# Mutating a minibinder against a halobacterial nucleotidyltransferase domain protein

Target, a nucleotidyltransferase domain protein from Halobacteria: MSRDERPETRLDDAVREQLERVLAEHPVSFAMLFGSAGRETLSDTSALDLAVEFESLRPTDDGYSQVYLELTAAVDDAVSRSVDVVDIHSMSPAFARAAFDHGVVLVGSDAQRERLERDLAGEASTVADAHERVAAAANRLREGQ

Starting minibinder: MSEREIRLVRKLLSQVLSPDDPHFQSIMKAFEENDPEKAFDAMFDMEEAYRFSPNFFHIRAFARIIRRRLQ

In silico complex, binder last:
């Protein structure tokens, strides 16, 4: 089969390596590509979506903007492609669910990914699933007799 | 200043100010004119204008990063 049918995105290995290298120079404990990169639907010059977690800082902490803006600038310097950096702790549960569904981990372990997915997205997905099943069952009973 | 650098400045400034803000426009015009001293003056004016704003520390973070990169 041709190389164009790889199951992952067509992200250049050099771009991936550049991202991993710059992320290692900043206080990042977890990082994941999502959106079109994760779904293997990259367009030619579309921005990459990068979810990050900082080791000790969260969006509401003093000093956060300095660290976030420094990372954003460093990524832009290191990578020829536009990258949108999103703090994973600023995501709504539904947005986090979408990001994890096709996410490609760049920094962190599988265990970290599973914990973050469970903590940030799992409850929203579980509640939505349960509500949907209950609603469907109730509807069938009402209409069937 | 290169087009790439101007795009980076715009990207960072957009995190802390609306593109419709007169300070945003003055800072970006100065960088587009390749006049960093005028840009630094515009950033100083922005910091003074927003000194008591809830967003001041975000604005100051932007200005610190840009000054360091252009020193």
């Amino acid at each position: 089969m041709s190389r164009d049918e790889r199951p992952e995105t067509r992200l250049d290995d050099a771009v991936r390596e550049q991202l991993e290298r710059v992320l290692a120079e900043h206080p990042v404990s977890f990082a994941m590509l999502f959106g079109s990169a994760g779904r293997e639907t990259l367009s030619d010059t579309s921005a990459l979506d990068l979810a990050v977690e900082f080791e000790s800082l969260r969006p509401t902490d003093d000093g956060y903007s300095q660290v976030y803006l420094e990372l954003t600038a460093a990524v832009d310097d290191a990578v020829s492609r536009s990258v949108d950096v999103v703090d994973i702790h600023s995501m709504s549960p539904a947005f986090a669910r979408a990001a994890f569904d096709h996410g490609v981990v760049l920094v962190g372990s599988d265990a970290q990914r599973e914990r973050l997915e469970r903590d940030l997205a799992g409850e929203a997905s579980t509640v939505a699933d349960a509500h949907e099943r209950v609603a469907a069952a109730a509807n069938r009973l009402r209409e069937g007799q | 200043m290169s087009e790439r650098e101007i795009r980076l400045v715009r990207k960072l400034l957009s995190q802390v100010l609306s593109p419709d803000d007169p300070h945003f426009q003055s800072i970006m015009k100065a960088f587009e004119e390749n006049d960093p001293e005028k840009a630094f003056d515009a950033m100083f004016d922005m910091e003074e204008a927003y000194r008591f704003s809830p967003n001041f520390f975000h604005i100051r973070a932007f200005a610190r990063i840009i000054r360091r990169r252009l020193q």

Every structure and every effect on binding described here was computed, not measured.

## L12F

L12F was predicted to destabilize the complex severely. In the starting design, which served as the first template, L12 on the binder's first helix packed against target T72. With phenylalanine there, no reliable binding pose emerged, suggesting that a rigid aromatic ring fitted poorly against the target helix.

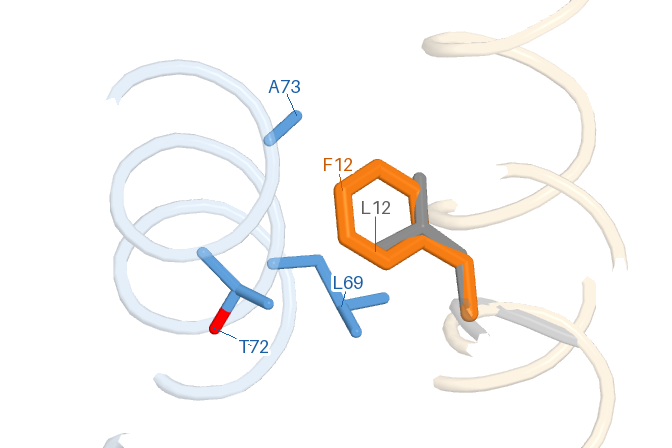
L12F overlaid on the template's pose near target L69, T72 and A73, with the old side chain gray, the new one orange and target residues blue. Here and below, any dashes link polar atoms that lie close in one sampled model; the description keeps to bonds found in a majority of the models.

## R4E, L8I and L12Q

Together, R4E, L8I and L12Q were predicted to be strongly destabilizing. Binder R4 had hydrogen-bonded to the backbone of target D76 and V79, while L8 had packed on A73 and D76. Glutamate cannot donate those bonds, isoleucine branches nearer the backbone, and glutamine made position 12 polar. Any of these could explain why the variant had no dependable pose.

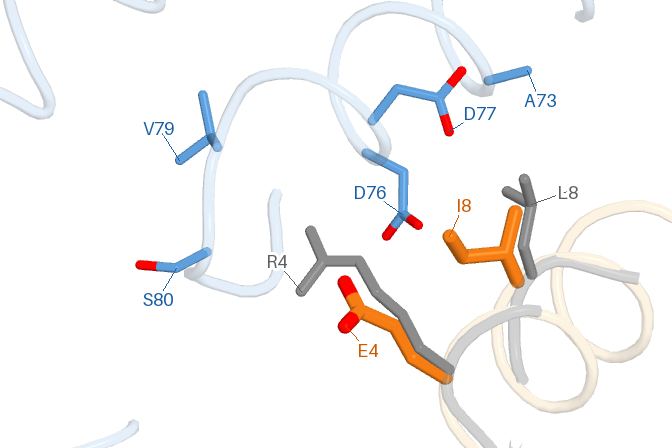
R4E and L8I overlaid on the template's pose beside target A73, D76, D77, V79 and S80.

## L8I, R64D and I65F

A large predicted destabilization also followed L8I, R64D and I65F. On the binder's fourth helix, I65 had rested against target Q66, L69 and E70, whereas R64 only grazed Q66. The variant could not be placed with confidence. Reshaping two packing residues may have spoiled the fit, and the aspartate added negative charge near an acidic surface.

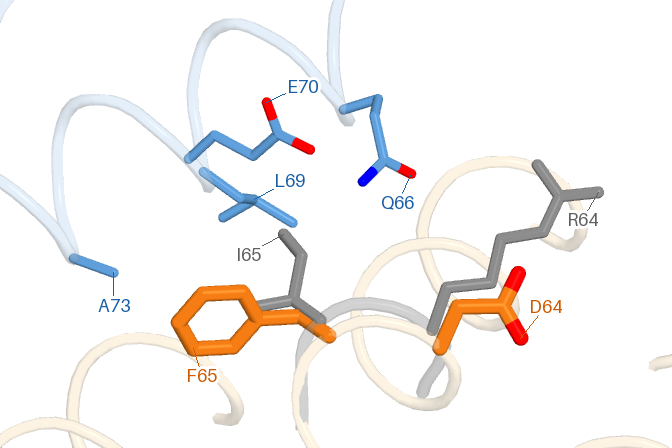
I65F and R64D overlaid on the template's pose near target Q66, L69, E70 and A73.

## L8W and I65S

The pair L8W and I65S was predicted to destabilize the complex greatly, and its docking became uncertain. Tryptophan may have been too bulky for binder L8's place against target A73 and D76. Serine, conversely, offered little to replace binder I65's packing on target Q66, L69 and E70. The two effects could not be separated.

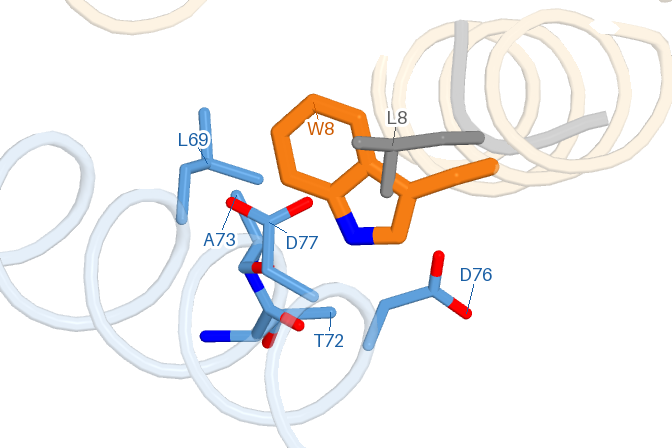
L8W overlaid on the template's pose beside target L69, T72, A73, D76 and D77.

## V16F, F62E and R69F

Combining V16F, F62E and R69F was predicted to leave the complex far less stable, with no convincing pose. Binder V16 and F62 had only brushed target L69, but binder R69 had formed a salt bridge with target D77, which phenylalanine cannot make. The other two mutations may also have disturbed packing between the binder's own helices.

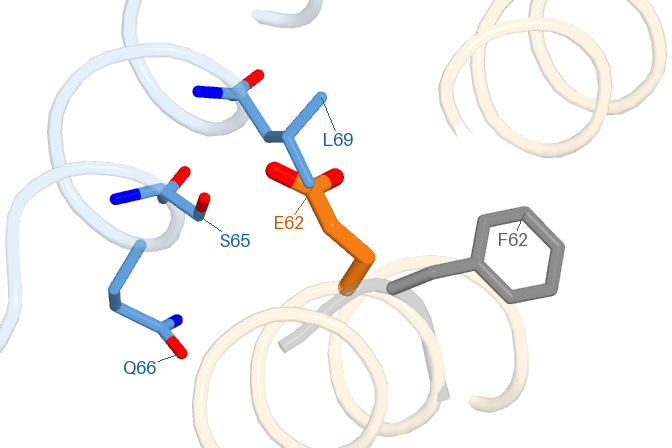
F62E overlaid on the template's pose near target S65, Q66 and L69.

## Q15E, F62I and R69L

For Q15E, F62I and R69L, the prediction was again a sharp loss of stability. Binder Q15 had packed on target Y68 and L69. Glutamate brought a negative charge to that spot, leucine removed the binder's charge opposite target D77, and isoleucine shrank the peripheral F62. No trustworthy pose remained, plausibly because the binder now complemented the acidic target less well.

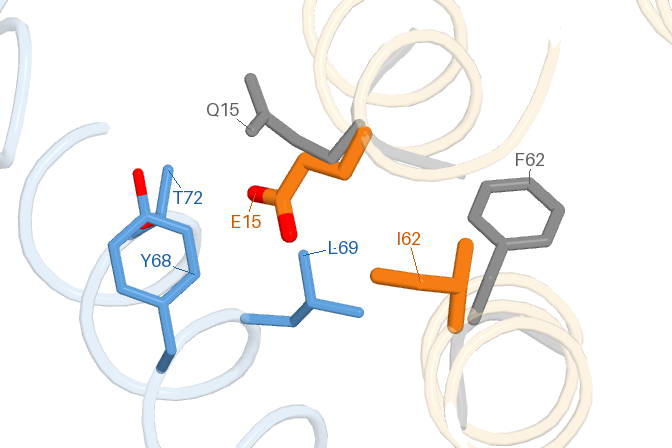
Q15E and F62I overlaid on the template's pose beside target Y68, L69 and T72.

## R4P, V9A and R64S

The variant carrying R4P, V9A and R64S was predicted to be heavily destabilized, and its placement was unreliable. Binder V9 had made no steady target contact, and R64 hardly any. R4P was therefore the likeliest cause, since proline cannot replace arginine's hydrogen bonds to the target backbone and can distort a helix.

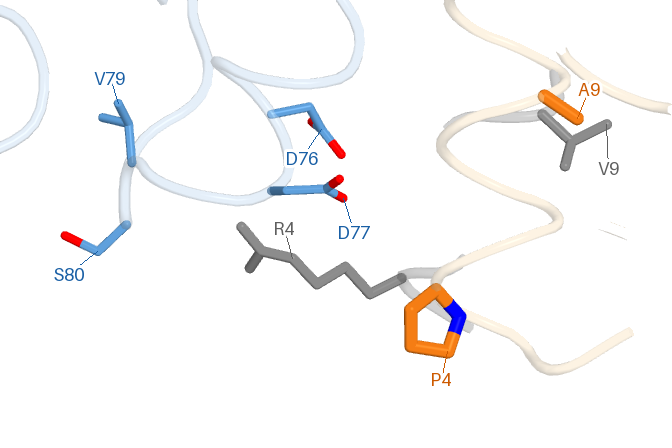
R4P and V9A with target D76, D77, V79 and S80.

## R4G and L12E

R4G with L12E was predicted to destabilize the complex markedly. Glycine removed the side chain that had reached the backbone of target D76 and V79, while glutamate put a charge where leucine had packed on target T72. Either change could account for the absence of a clear pose.

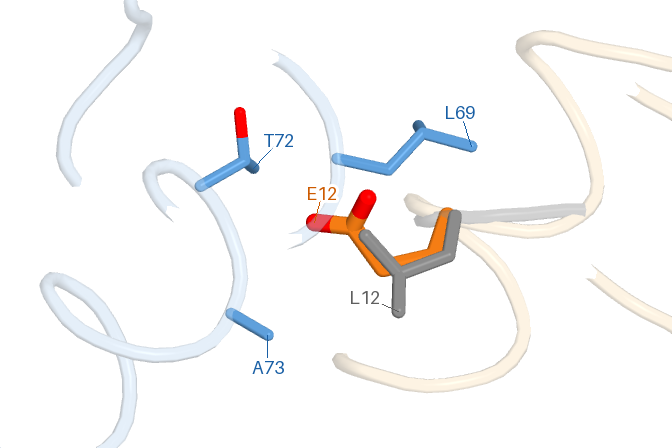
L12E overlaid on the template's pose near target L69, T72 and A73.

## R4K, L12F and I65Y

Predicted stability fell steeply with R4K, L12F and I65Y, and no credible pose was found. Lysine kept the charge at binder position 4 but had fewer hydrogen-bond donors, and tyrosine enlarged the side chain facing target Q66, L69 and E70. Because L12F alone had caused a similar loss, this variant said little about the other two mutations.

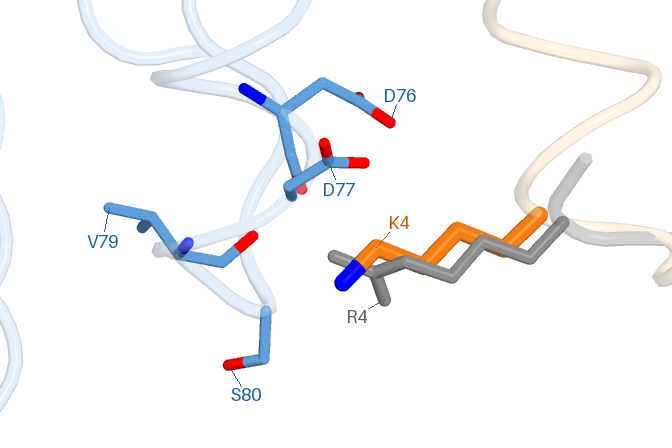
R4K overlaid on the template's pose beside target D76, D77, V79 and S80.

## Q15K

Q15K was predicted to stabilize the complex. Like the glutamine, the binder's new lysine packed on target Y68 and L69, but it also hydrogen-bonded to Y68 and formed a salt bridge with D84 on a target strand. Its long hydrocarbon stem apparently preserved the packing while delivering a positive charge to the aspartate. This variant became the template.

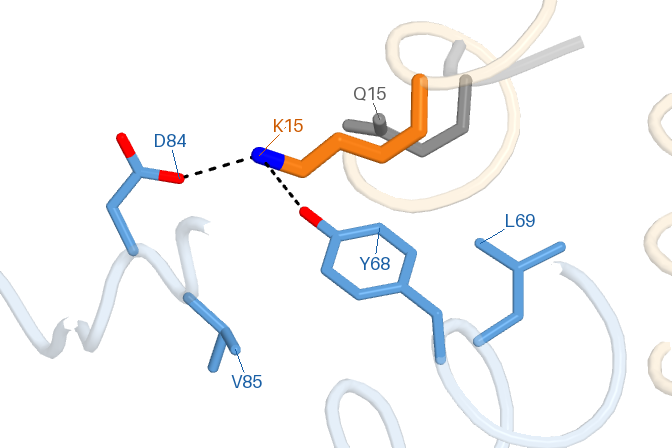
Q15K with target Y68, L69, D84 and V85.

## K11R

K11R, made on the new template, was predicted to be severely destabilizing. Binder K11 had formed a salt bridge with target D76 and a hydrogen bond to the backbone of V83. Arginine kept the charge yet gave no reliable pose, so this site probably depended on lysine's reach and compact tip.

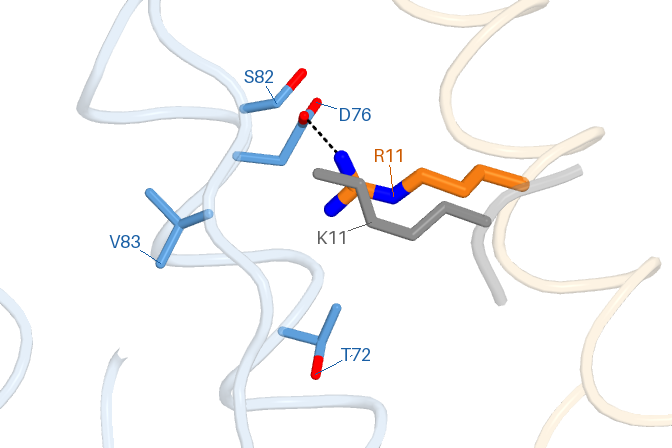
K11R with target T72, D76, S82 and V83.

## H58K

With H58K, the complex was predicted to lose much of its stability. H58, on the binder's fourth helix, had both packed against and hydrogen-bonded to target S65. The lysine variant's position on the target was uncertain. A charged tip may have been poorly suited to lying against this neutral residue.

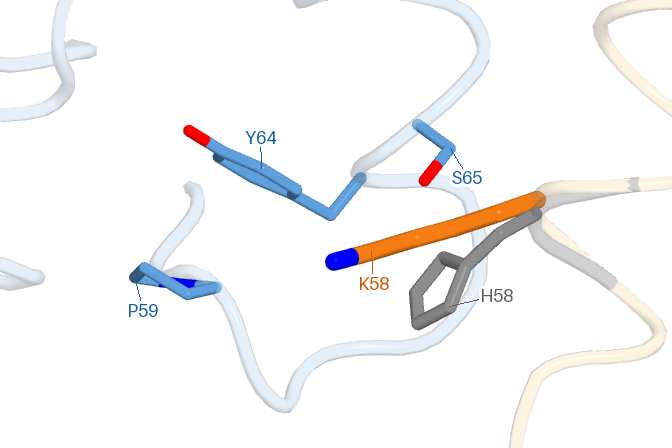
H58K overlaid on the template's pose near target P59, Y64 and S65.

## L12M

The single mutation L12M brought a large predicted destabilization. In this template, binder L12 packed on target L69 as well as T72. Methionine is hydrophobic and similar in size, yet no dependable pose survived. Taken with the earlier replacements, this suggested that leucine's branched shape mattered here.

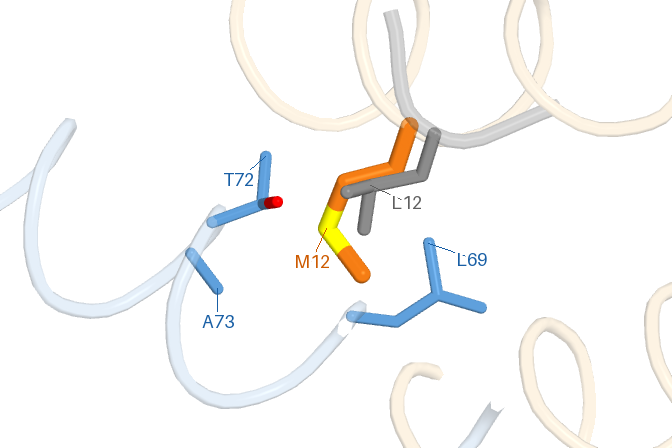
L12M with target L69, T72 and A73.

## D41A, H58M and R64S

As a group, D41A, H58M and R64S were predicted to stabilize the complex. Binder M58 gave up histidine's hydrogen bond but packed on target L69 as well as S65. Position 41, on the third helix, still made no steady contact, and position 64 still only skimmed target Q66. Elsewhere, binder K15 gained a hydrogen bond to the backbone of target V85, while L12 lost its packing on L69.

Methionine's broader nonpolar contact was a plausible source of the gain, although no variant isolated it. All three mutations were carried into the template.

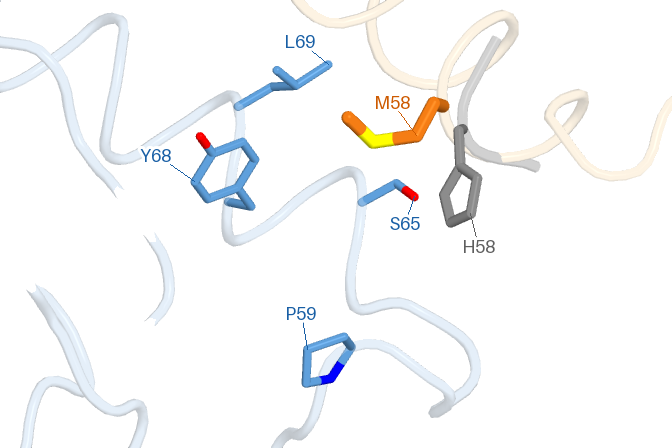
H58M with target P59, S65, Y68 and L69.

## F44H and F57P

A more stable complex was predicted for F44H with F57P, and both joined the template. Binder position 44 had no steady target contact before or after, and position 57 remained at the fringe of target S65. Binder L12 gained packing on target A73, perhaps through a small shift in the pose, but the mutated residues' own contacts did not explain the result.

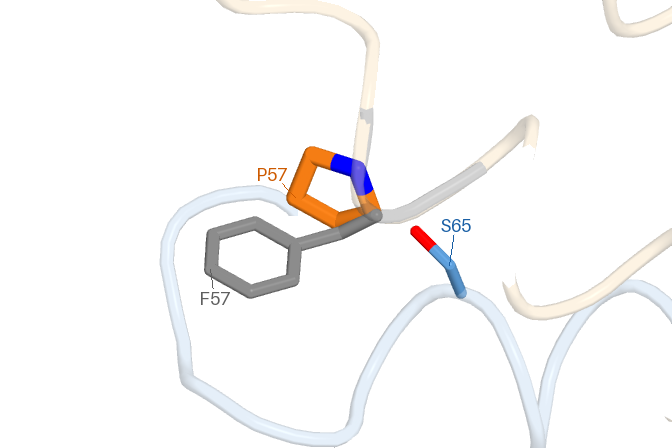
F57P with target S65.

## K15L, M58R and R68H

K15L, M58R and R68H were jointly predicted to destabilize the complex. Leucine at binder position 15 still packed on target L69 but lost the contacts with Y68, D84 and V85. Binder M58 had packed on target S65, Y68 and L69, whereas arginine only grazed S65 and L69. Binder H68 did not keep arginine's salt bridge to target E70. Each mutation thus shed contacts, and the template was retained.

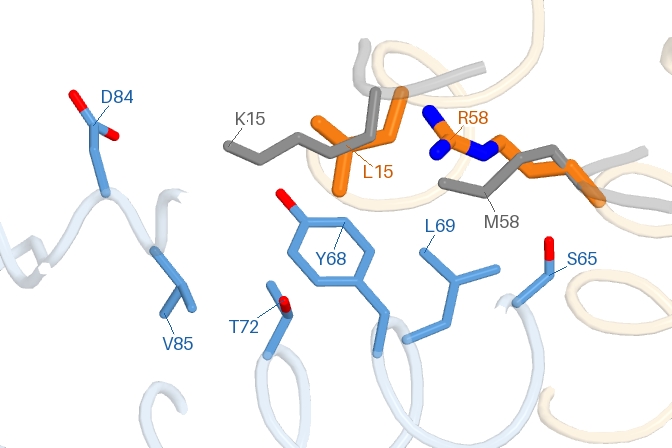
K15L and M58R with target S65, Y68, L69, T72, D84 and V85.

## A63T

A63T was predicted to leave the stability of the complex essentially unchanged. Neither alanine nor threonine at this position on the binder's fourth helix made steady contact with the target, consistent with a neutral result. The mutation was not kept.

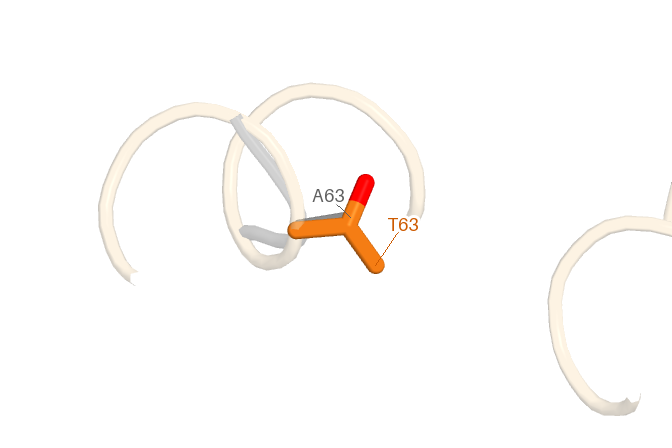
A63T, with no target residue close enough to be drawn.

## The final design

The best design carried Q15K, D41A, F44H, F57P, H58M and R64S. It had a confidently modelled interface and was predicted to form a far more stable complex than the starting binder.

Final minibinder: MSEREIRLVRKLLSKVLSPDDPHFQSIMKAFEENDPEKAFAAMHDMEEAYRFSPNFPMIRAFASIIRRRLQ

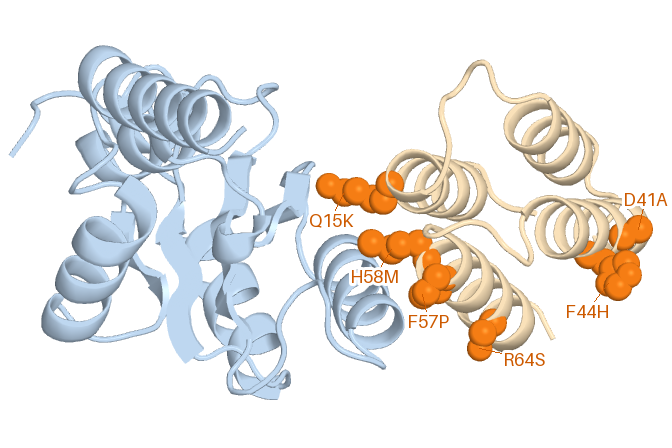
The final complex, with the target pale blue, the binder pale orange and side chains that differ from the start as orange spheres.

## What this target wants from a binder

The predictions favored nonpolar packing along the target helix from S65 to D77, flanked by positive side chains. On the binder's first helix, K11 paired with target D76 and the V83 backbone, and K15 reached Y68, D84 and the V85 backbone. R4 hydrogen-bonded to the backbone of target D76 and D77. On the fourth helix, binder R68 and R69 paired with target E70 and D77, respectively.

The favored packing residues were aliphatic or methionine. Binder L8 lay on target A73 and D76, L12 on T72 and A73, M58 on S65, Y68 and L69, A61 on S65 and Q66, and I65 on Q66, L69 and E70.

Single mutations argued most directly for lysine at binder positions 11 and 15, leucine at 12, and no lysine at 58. Combined mutations suggested, less certainly, avoiding aromatic or polar replacements at 8 and 65, acidic residues facing the target, and the loss of arginine at 4, 68 or 69. Even K11R and L12M were strongly disfavored, so the predictions asked for the matching shape as well as the matching charge or hydrophobicity.